Scientist: How does this starting nanobody sit on its target, a DNA-binding protein?

Target: MRPFLTSDDVMAITGYSRSQAYLIISELNRELEKQGYMTRRGCVPSRFFCKKYFVDEDQVEEVLTCNTVLAQSAAPI

Starting design: QVQLVESGGGLVQAGGSLRLSCAASGFTFFIYGMAWYRQAPGKEREWVAAIGGSGRSTKYADSVKGRFTISRDNAKNTVYLQMNSLKPEDTAVYYCYVLAYGEYWGQGTQVTVSA

This is the structural model for those sequences.
Amino acid sequence: MRPFLTSDDVMAITGYSRSQAYLIISELNRELEKQGYMTRRGCVPSRFFCKKYFVDEDQVEEVLTCNTVLAQSAAPI
Amino acid sequence: QVQLVESGGGLVQAGGSLRLSCAASGFTFFIYGMAWYRQAPGKEREWVAAIGGSGRSTKYADSVKGRFTISRDNAKNTVYLQMNSLKPEDTAVYYCYVLAYGEYWGQGTQVTVSA
């Protein structure tokens, strides 16, 4: 399980645009900051995203692993 | 201020159908997953179904799989629960739920299924 999700990862999971993926990451990091956690711009902890978005970590990992392999093979889905 | 308002509950005979709605406001709806829970008299609240923020991912409790369908319309800030083939065991108050800056619940809508 990758520990952080980028905007590309969020786009693959959600199907949203890059601008929407950045909004999700920004909003979730703002929540973490209010809880006293340090955050990094441009990425969000994967488990926190799954908790808020209501998706399983295993399903997310499958989507991201499949997407990475297919992109490297130039065989889009 | 986060608000969740359920509607669509009522009395229905076994085998019937109901569609619940939950209107959401006060938060950026498309970011968060939504869920339905229910609580029968004398029992603990139990999870029923969940849907991811975009609507692409859904999950169901075993007791409702194949009978209930969760969906959402992000343009209307609304989540739905289509309940088919209802059984007396489905009788409960149904609540919608979101985990945004905190836990938020609706006031609930009563579903009563008579034999």

Colleague: Numbering each chain sequentially, the binder's CDR1 lays Phe30 and Ile31 against a target helix around Ile24. CDR2 hydrogen-bonds to target Thr14, Tyr16 and Tyr53, while CDR3 meets target Glu27, Glu31, Lys52 and Phe54. All structures and outcomes here are computed predictions, plausible but untested by experiment.

Scientist: What does replacing the binder's lysine 59 with tryptophan do?

Colleague: It is predicted to destabilize the complex greatly. This CDR2 lysine forms a salt bridge with target Asp56, which tryptophan cannot supply. That loss is a likely cause, though the variant has no reliable modelled arrangement.

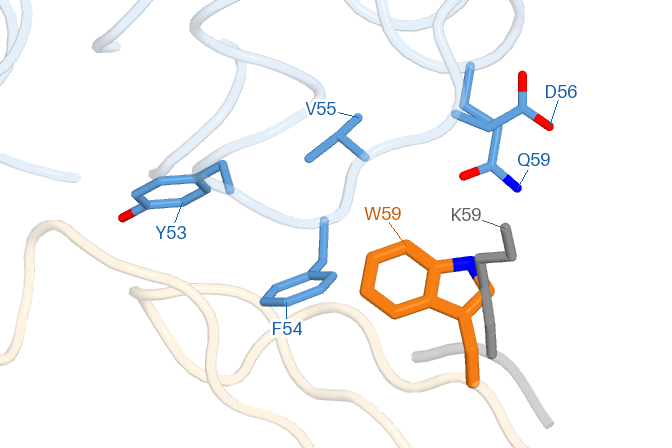
Lysine 59 to tryptophan near target Phe54, Asp56 and Gln59, with the old side chain gray, the new one orange and target residues blue. In every panel, a dashed line is a polar contact in that particular model; the discussion ignores those that don't recur across predictions.

Scientist: And leucine 99 to tyrosine, in CDR3?

Colleague: The prediction is a less stable complex. Leucine rests against target Lys51, Lys52 and Phe54, whereas tyrosine keeps only the lysines. Binder Gly53 gains a backbone hydrogen bond to target Tyr53, but binder Ala100 loses its bond to Lys52, suggesting that the ring shifts the loop.

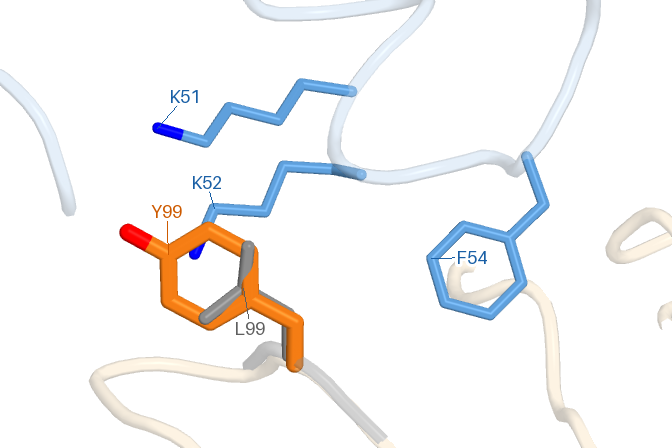
Leucine 99 to tyrosine beside target Lys51, Lys52 and Phe54.

Scientist: What about serine 54 to asparagine, in CDR2?

Colleague: This is predicted to stabilize the complex, and the variant becomes the working design, the baseline for comparison. Asparagine keeps serine's hydrogen bonds to target Thr14 and Tyr53, trades packing against Thr14 for Tyr53, and adds a backbone bond to target Tyr16. Binder Gly33 and Gly53 also bond to Tyr53's backbone. The longer polar side chain may seat the loops better, although binder Arg56 and Leu99 lose some packing.

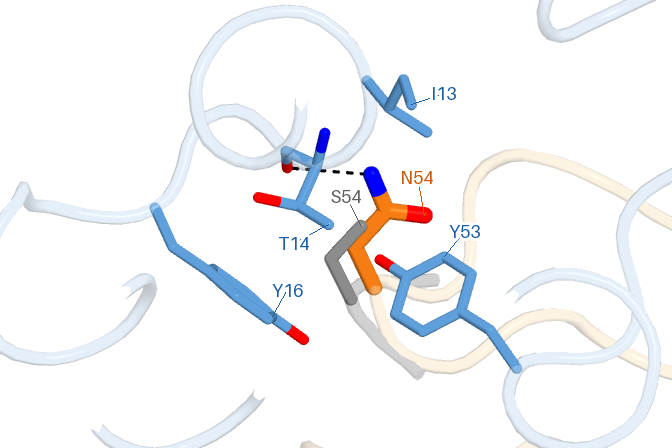
Serine 54 to asparagine among target Thr14, Tyr16 and Tyr53.

Scientist: How does alanine 100 to isoleucine fare?

Colleague: Predicted stability is about the same, so alanine stays. Either residue bonds to target Lys52 through the CDR3 backbone, which may explain the indifference. Binder Tyr101 gains a hydrogen bond to target Lys34 without evident benefit.

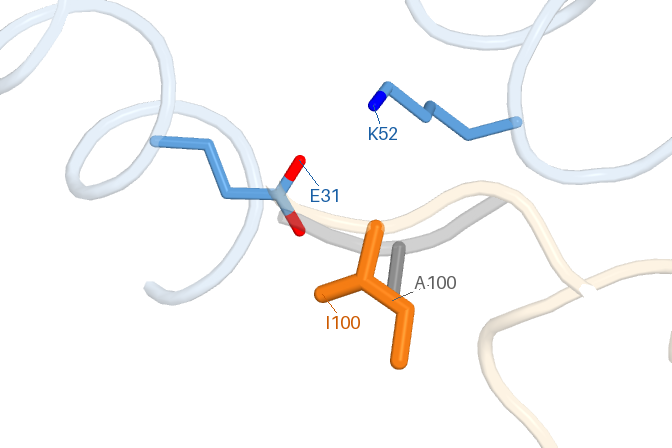
Alanine 100 to isoleucine near target Glu31 and Lys52.

Scientist: And glycine 52 to arginine, in CDR2?

Colleague: That is expected to destabilize the complex. Glycine only grazes target Tyr53 and Phe54; arginine lies against both and Val55, and hydrogen-bonds to target Gln59 and Phe54's backbone. However, binder Gly33 and Gly53 lose their backbone bonds to Tyr53, and binder Asn54 its packing there. The new contacts apparently cost more than they provide.

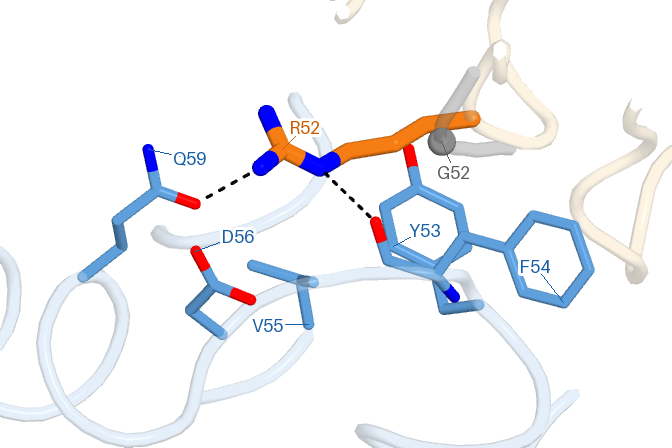
Glycine 52 to arginine beside target Tyr53, Phe54, Val55 and Gln59.

Scientist: What happens with glycine 33 to asparagine?

Colleague: A large destabilization is predicted. This CDR1 glycine bonds backbone to backbone with target Lys52 and Tyr53. A side chain may disturb that close approach, but the variant cannot be placed with confidence.

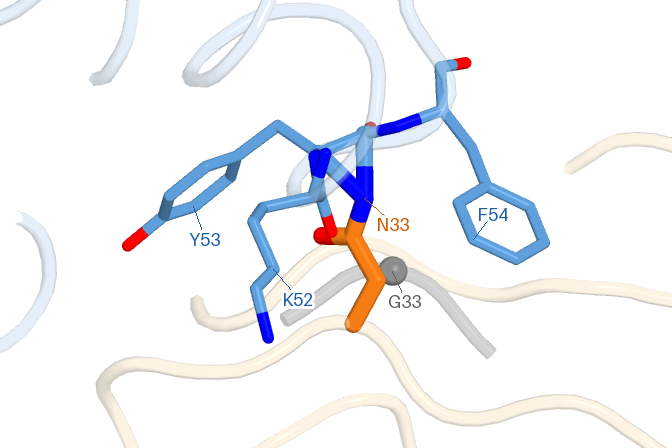
Glycine 33 to asparagine near target Lys52, Tyr53 and Phe54.

Scientist: And arginine 56 to histidine, in CDR2?

Colleague: It leaves predicted stability essentially unchanged and is not kept. Arginine only brushes target Thr14 and Gly15, and histidine scarcely reaches target Ala71, so little seems at stake.

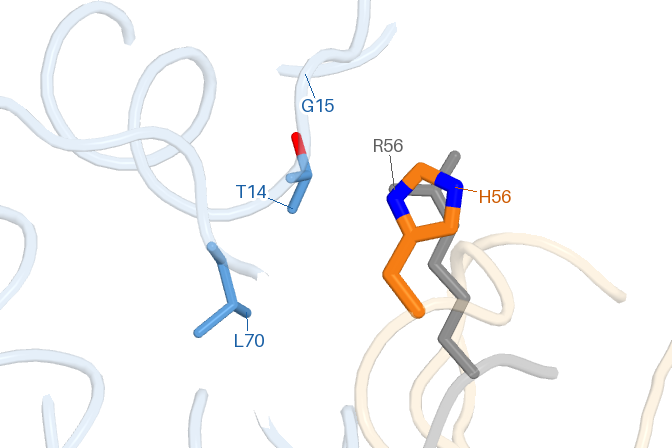
Arginine 56 to histidine with target Thr14, Gly15 and Leu70.

Scientist: What about tyrosine 32 to phenylalanine, in CDR1?

Colleague: The complex is predicted to be far less stable. Tyrosine nestles against target Leu28, Glu31 and Lys52 and hydrogen-bonds to Glu31. Phenylalanine lacks only the hydroxyl, which points to that bond as important, though there is no trustworthy pose to confirm it.

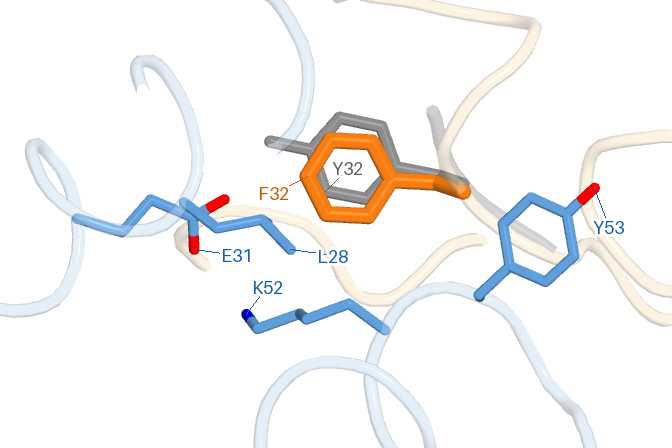
Tyrosine 32 to phenylalanine, laid onto the earlier design's pose, with target Leu28, Glu31 and Lys52.

Scientist: And alanine 35 to glycine?

Colleague: This CDR1 replacement is predicted to destabilize the complex. Both residues only skim target Phe54, and binder Ala50 gains packing there, so the contacts do not explain it. Glycine may loosen the binder's backbone.

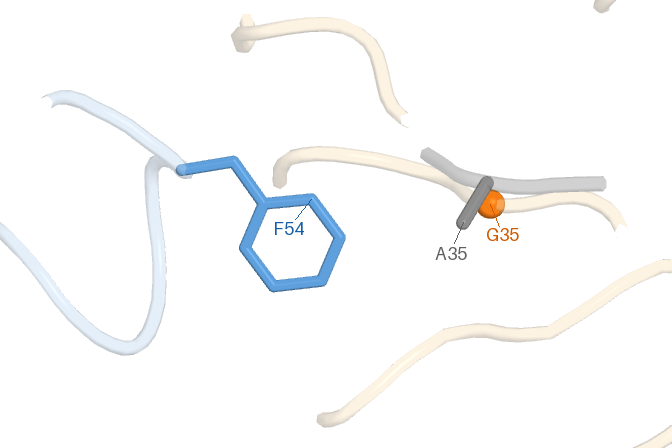
Alanine 35 to glycine beside target Phe54.

Scientist: How does glycine 33 to methionine fare?

Colleague: Predicted stability falls. Methionine reaches target Val55 and keeps the backbone bond to target Lys52, but loses the one to Tyr53. Binder Tyr97 and Leu99 also come away from target Phe54 and Lys51, respectively, while binder Ser57 picks up Phe54. Glycine seems best suited here, but size cannot be the whole reason, since the smaller asparagine fares worse.

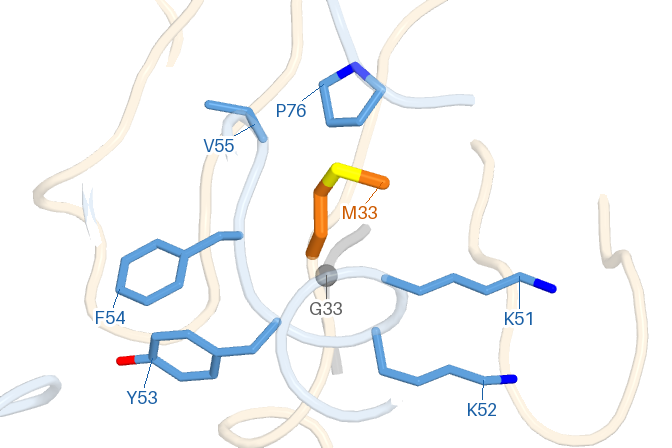
Glycine 33 to methionine among target Lys52, Tyr53, Phe54 and Val55.

Scientist: And arginine 56 to tyrosine?

Colleague: No real change is predicted, and arginine remains. Its faint contacts with target Thr14 and Gly15 give way to a ring with no steady partner.

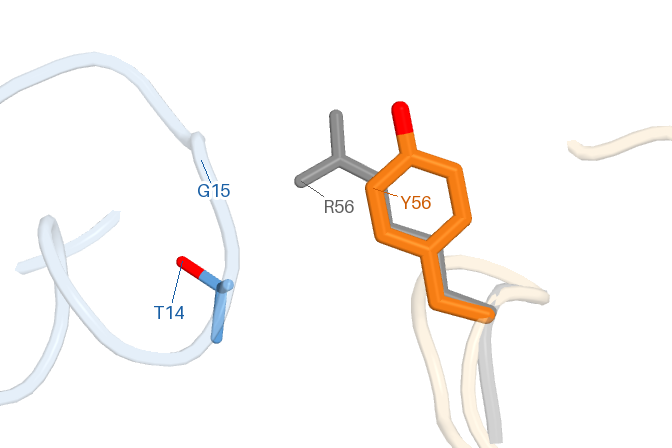
Arginine 56 to tyrosine near target Thr14 and Gly15.

Scientist: What does glycine 52 to aspartate do?

Colleague: It is predicted to stabilize the complex and joins Asn54 in the working design. Aspartate packs against target Tyr53, which glycine hardly reaches. Binder Gly33 loses its backbone bond to Tyr53, but binder Gly53 keeps its own. A short side chain may fill this space with less disruption than arginine causes.

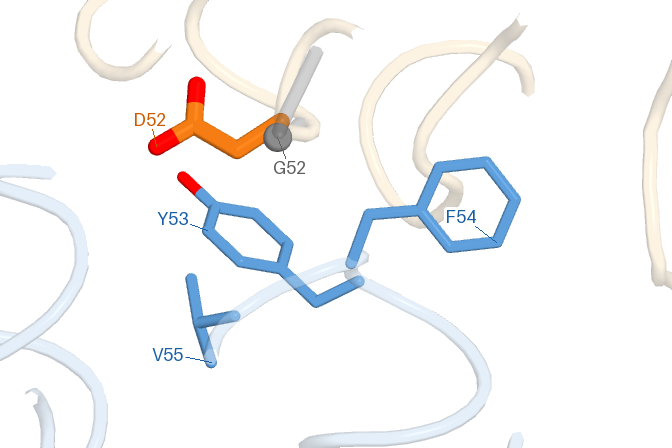
Glycine 52 to aspartate beside target Tyr53, Phe54 and Val55.

Scientist: And leucine 99 to aspartate?

Colleague: A more stable complex is predicted, so the working design takes this replacement too. Aspartate gives up leucine's packing against target Lys51 but stays against target Lys52, adding a salt bridge and a backbone hydrogen bond there. Binder Tyr101 also gains a bond to target Glu27's backbone. These gains probably outweigh repulsion from the target's nearby Glu31.

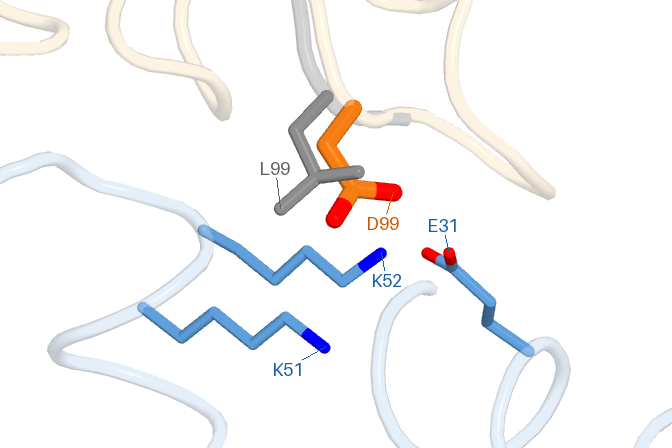
Leucine 99 to aspartate near target Glu31, Lys51 and Lys52.

Scientist: What about isoleucine 31 to phenylalanine, in CDR1?

Colleague: It is expected to destabilize the complex. Isoleucine fits against target Ile24, Glu27 and Leu28; the ring leaves Glu27 and extends to target Phe49, Lys52 and Tyr53. Binder Thr28 and Tyr32 gain bonds to Glu27, but binder Phe30, Tyr32 and Asn54 lose contacts with target Leu23, Leu28 and Tyr16, respectively, the last a backbone bond. The extra bulk seems to displace its neighbours.

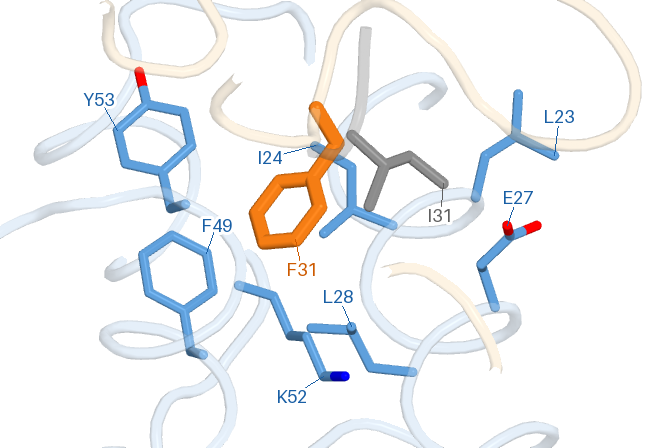
Isoleucine 31 to phenylalanine among target Ile24, Leu28, Phe49 and Tyr53.

Scientist: And alanine 100 to serine?

Colleague: Modelled stability holds level, so alanine is retained. Both residues only graze target Glu31 and Lys52, and the added hydroxyl finds no steady bond to the target.

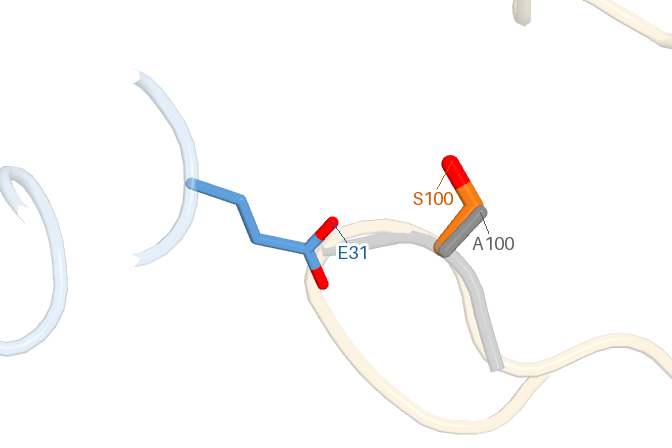
Alanine 100 to serine beside target Glu31.

Scientist: How does tyrosine 32 to lysine fare?

Colleague: It is predicted to destabilize the complex severely. Lysine swaps the hydrogen bond to target Glu31 for a salt bridge, but loses the ring's packing against target Leu28 and Lys52 and brings positive charge near the latter. Binder Ile31 also loses Leu28, and binder Tyr101 its bonds to target Glu27. Together with the phenylalanine variant, this suggests that both ring and hydroxyl matter.

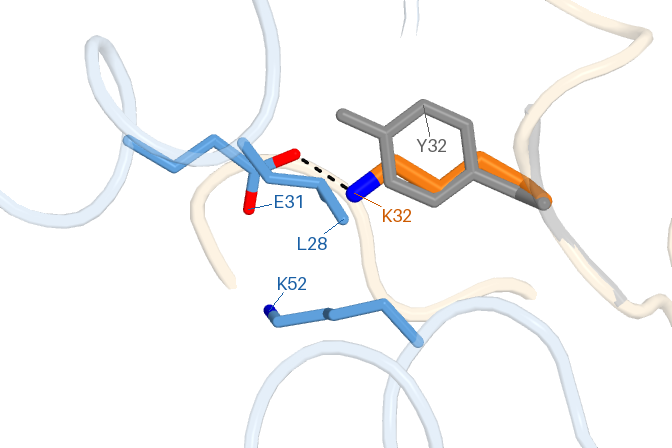
Tyrosine 32 to lysine with target Leu28, Glu31 and Lys52.

Scientist: And arginine 56 to threonine?

Colleague: The predicted effect is neutral, and the working design stands. Arginine now just brushes target Thr14, while threonine makes no lasting contact, consistent with a peripheral position.

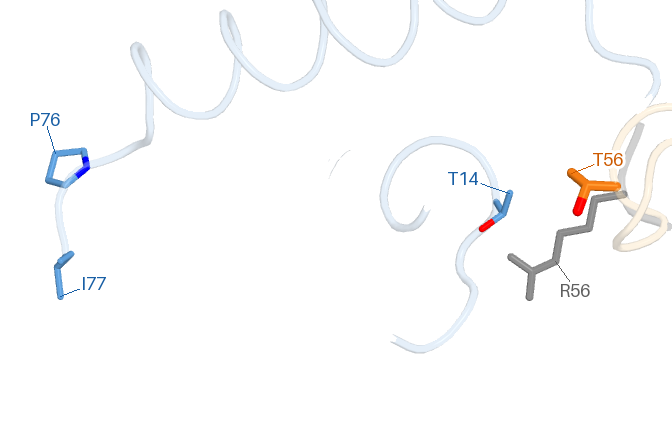
Arginine 56 to threonine near target Thr14, Pro76 and Ile77.

Scientist: What happens with isoleucine 31 to glutamate?

Colleague: Predicted stability drops sharply. No dependable pose emerges, but the replacement would put a charge against the target's hydrophobic Ile24 and Leu28 and beside its acidic Glu27, where isoleucine packs. Burial and repulsion could both contribute.

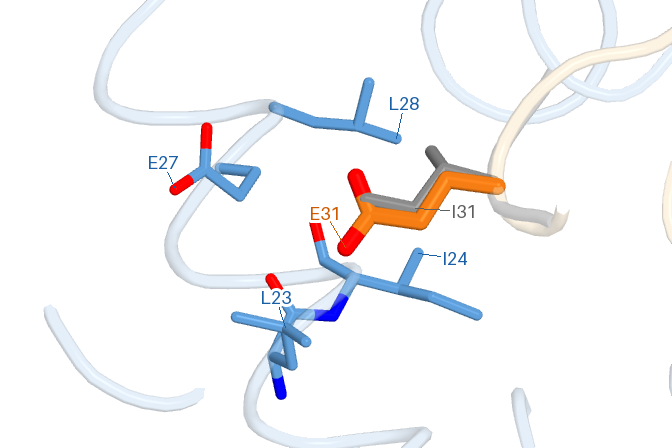
Isoleucine 31 to glutamate, laid onto the earlier design's pose, with target Ile24, Glu27 and Leu28.

Scientist: And serine 57 to histidine, in CDR2?

Colleague: The complex is predicted to be about as stable as before, so serine stays. Neither side chain makes more than glancing contact with target Gln59.

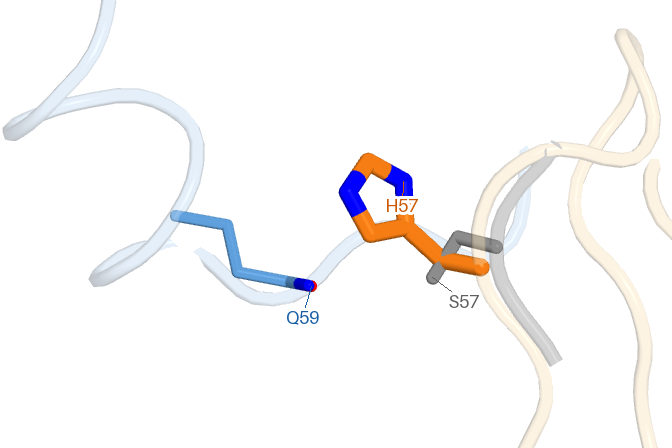
Serine 57 to histidine beside target Gln59.

Scientist: Which design comes out best overall?

Colleague: The one combining serine 54 to asparagine, glycine 52 to aspartate and leucine 99 to aspartate. Its complex is predicted to be far more stable than the starting one, with a confidently modelled interface.

Final design: QVQLVESGGGLVQAGGSLRLSCAASGFTFFIYGMAWYRQAPGKEREWVAAIDGNGRSTKYADSVKGRFTISRDNAKNTVYLQMNSLKPEDTAVYYCYVDAYGEYWGQGTQVTVSA

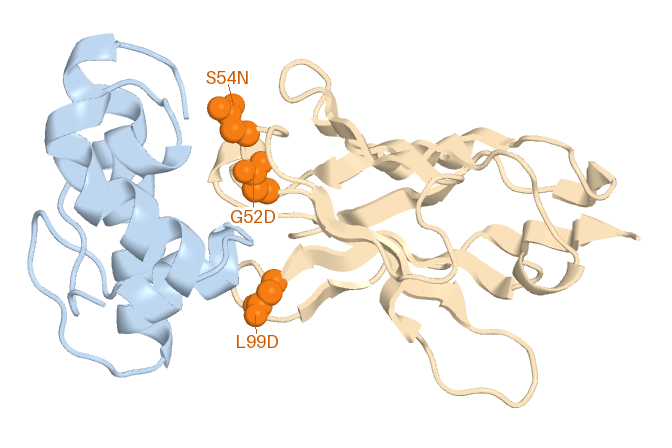
The whole final complex, with the target pale blue, the binder pale orange, and the binder's changed side chains, Asp52, Asn54 and Asp99, as orange spheres.

Scientist: So what does this target want from a binder?

Colleague: Along the target helix bearing Ile24 and Leu28, the predictions favor hydrophobic binder residues, Phe30 and Ile31, alongside Tyr32 and Tyr101, which combine packing with hydrogen bonds to the helix's glutamates. Around target Tyr16, Lys52 and Tyr53, they favor close backbone bonding through binder Gly33 and Gly53, with compact polar side chains at binder positions 52 and 54. Binder Ala50 and Tyr97 cover target Phe54. Complementary charges pair binder Asp99 with target Lys52, and binder Lys59 with target Asp56.

On the binder, the predictions argue against a ring or negative charge at 31, losing the ring or hydroxyl at 32, adding a side chain at 33 or removing one at 35, and bulky replacements at 52, 59 or 99. Positions 56, 57 and 100 tolerate the replacements tried but gain nothing. Above all, they disfavor large side chains that win new contacts by unseating their neighbours.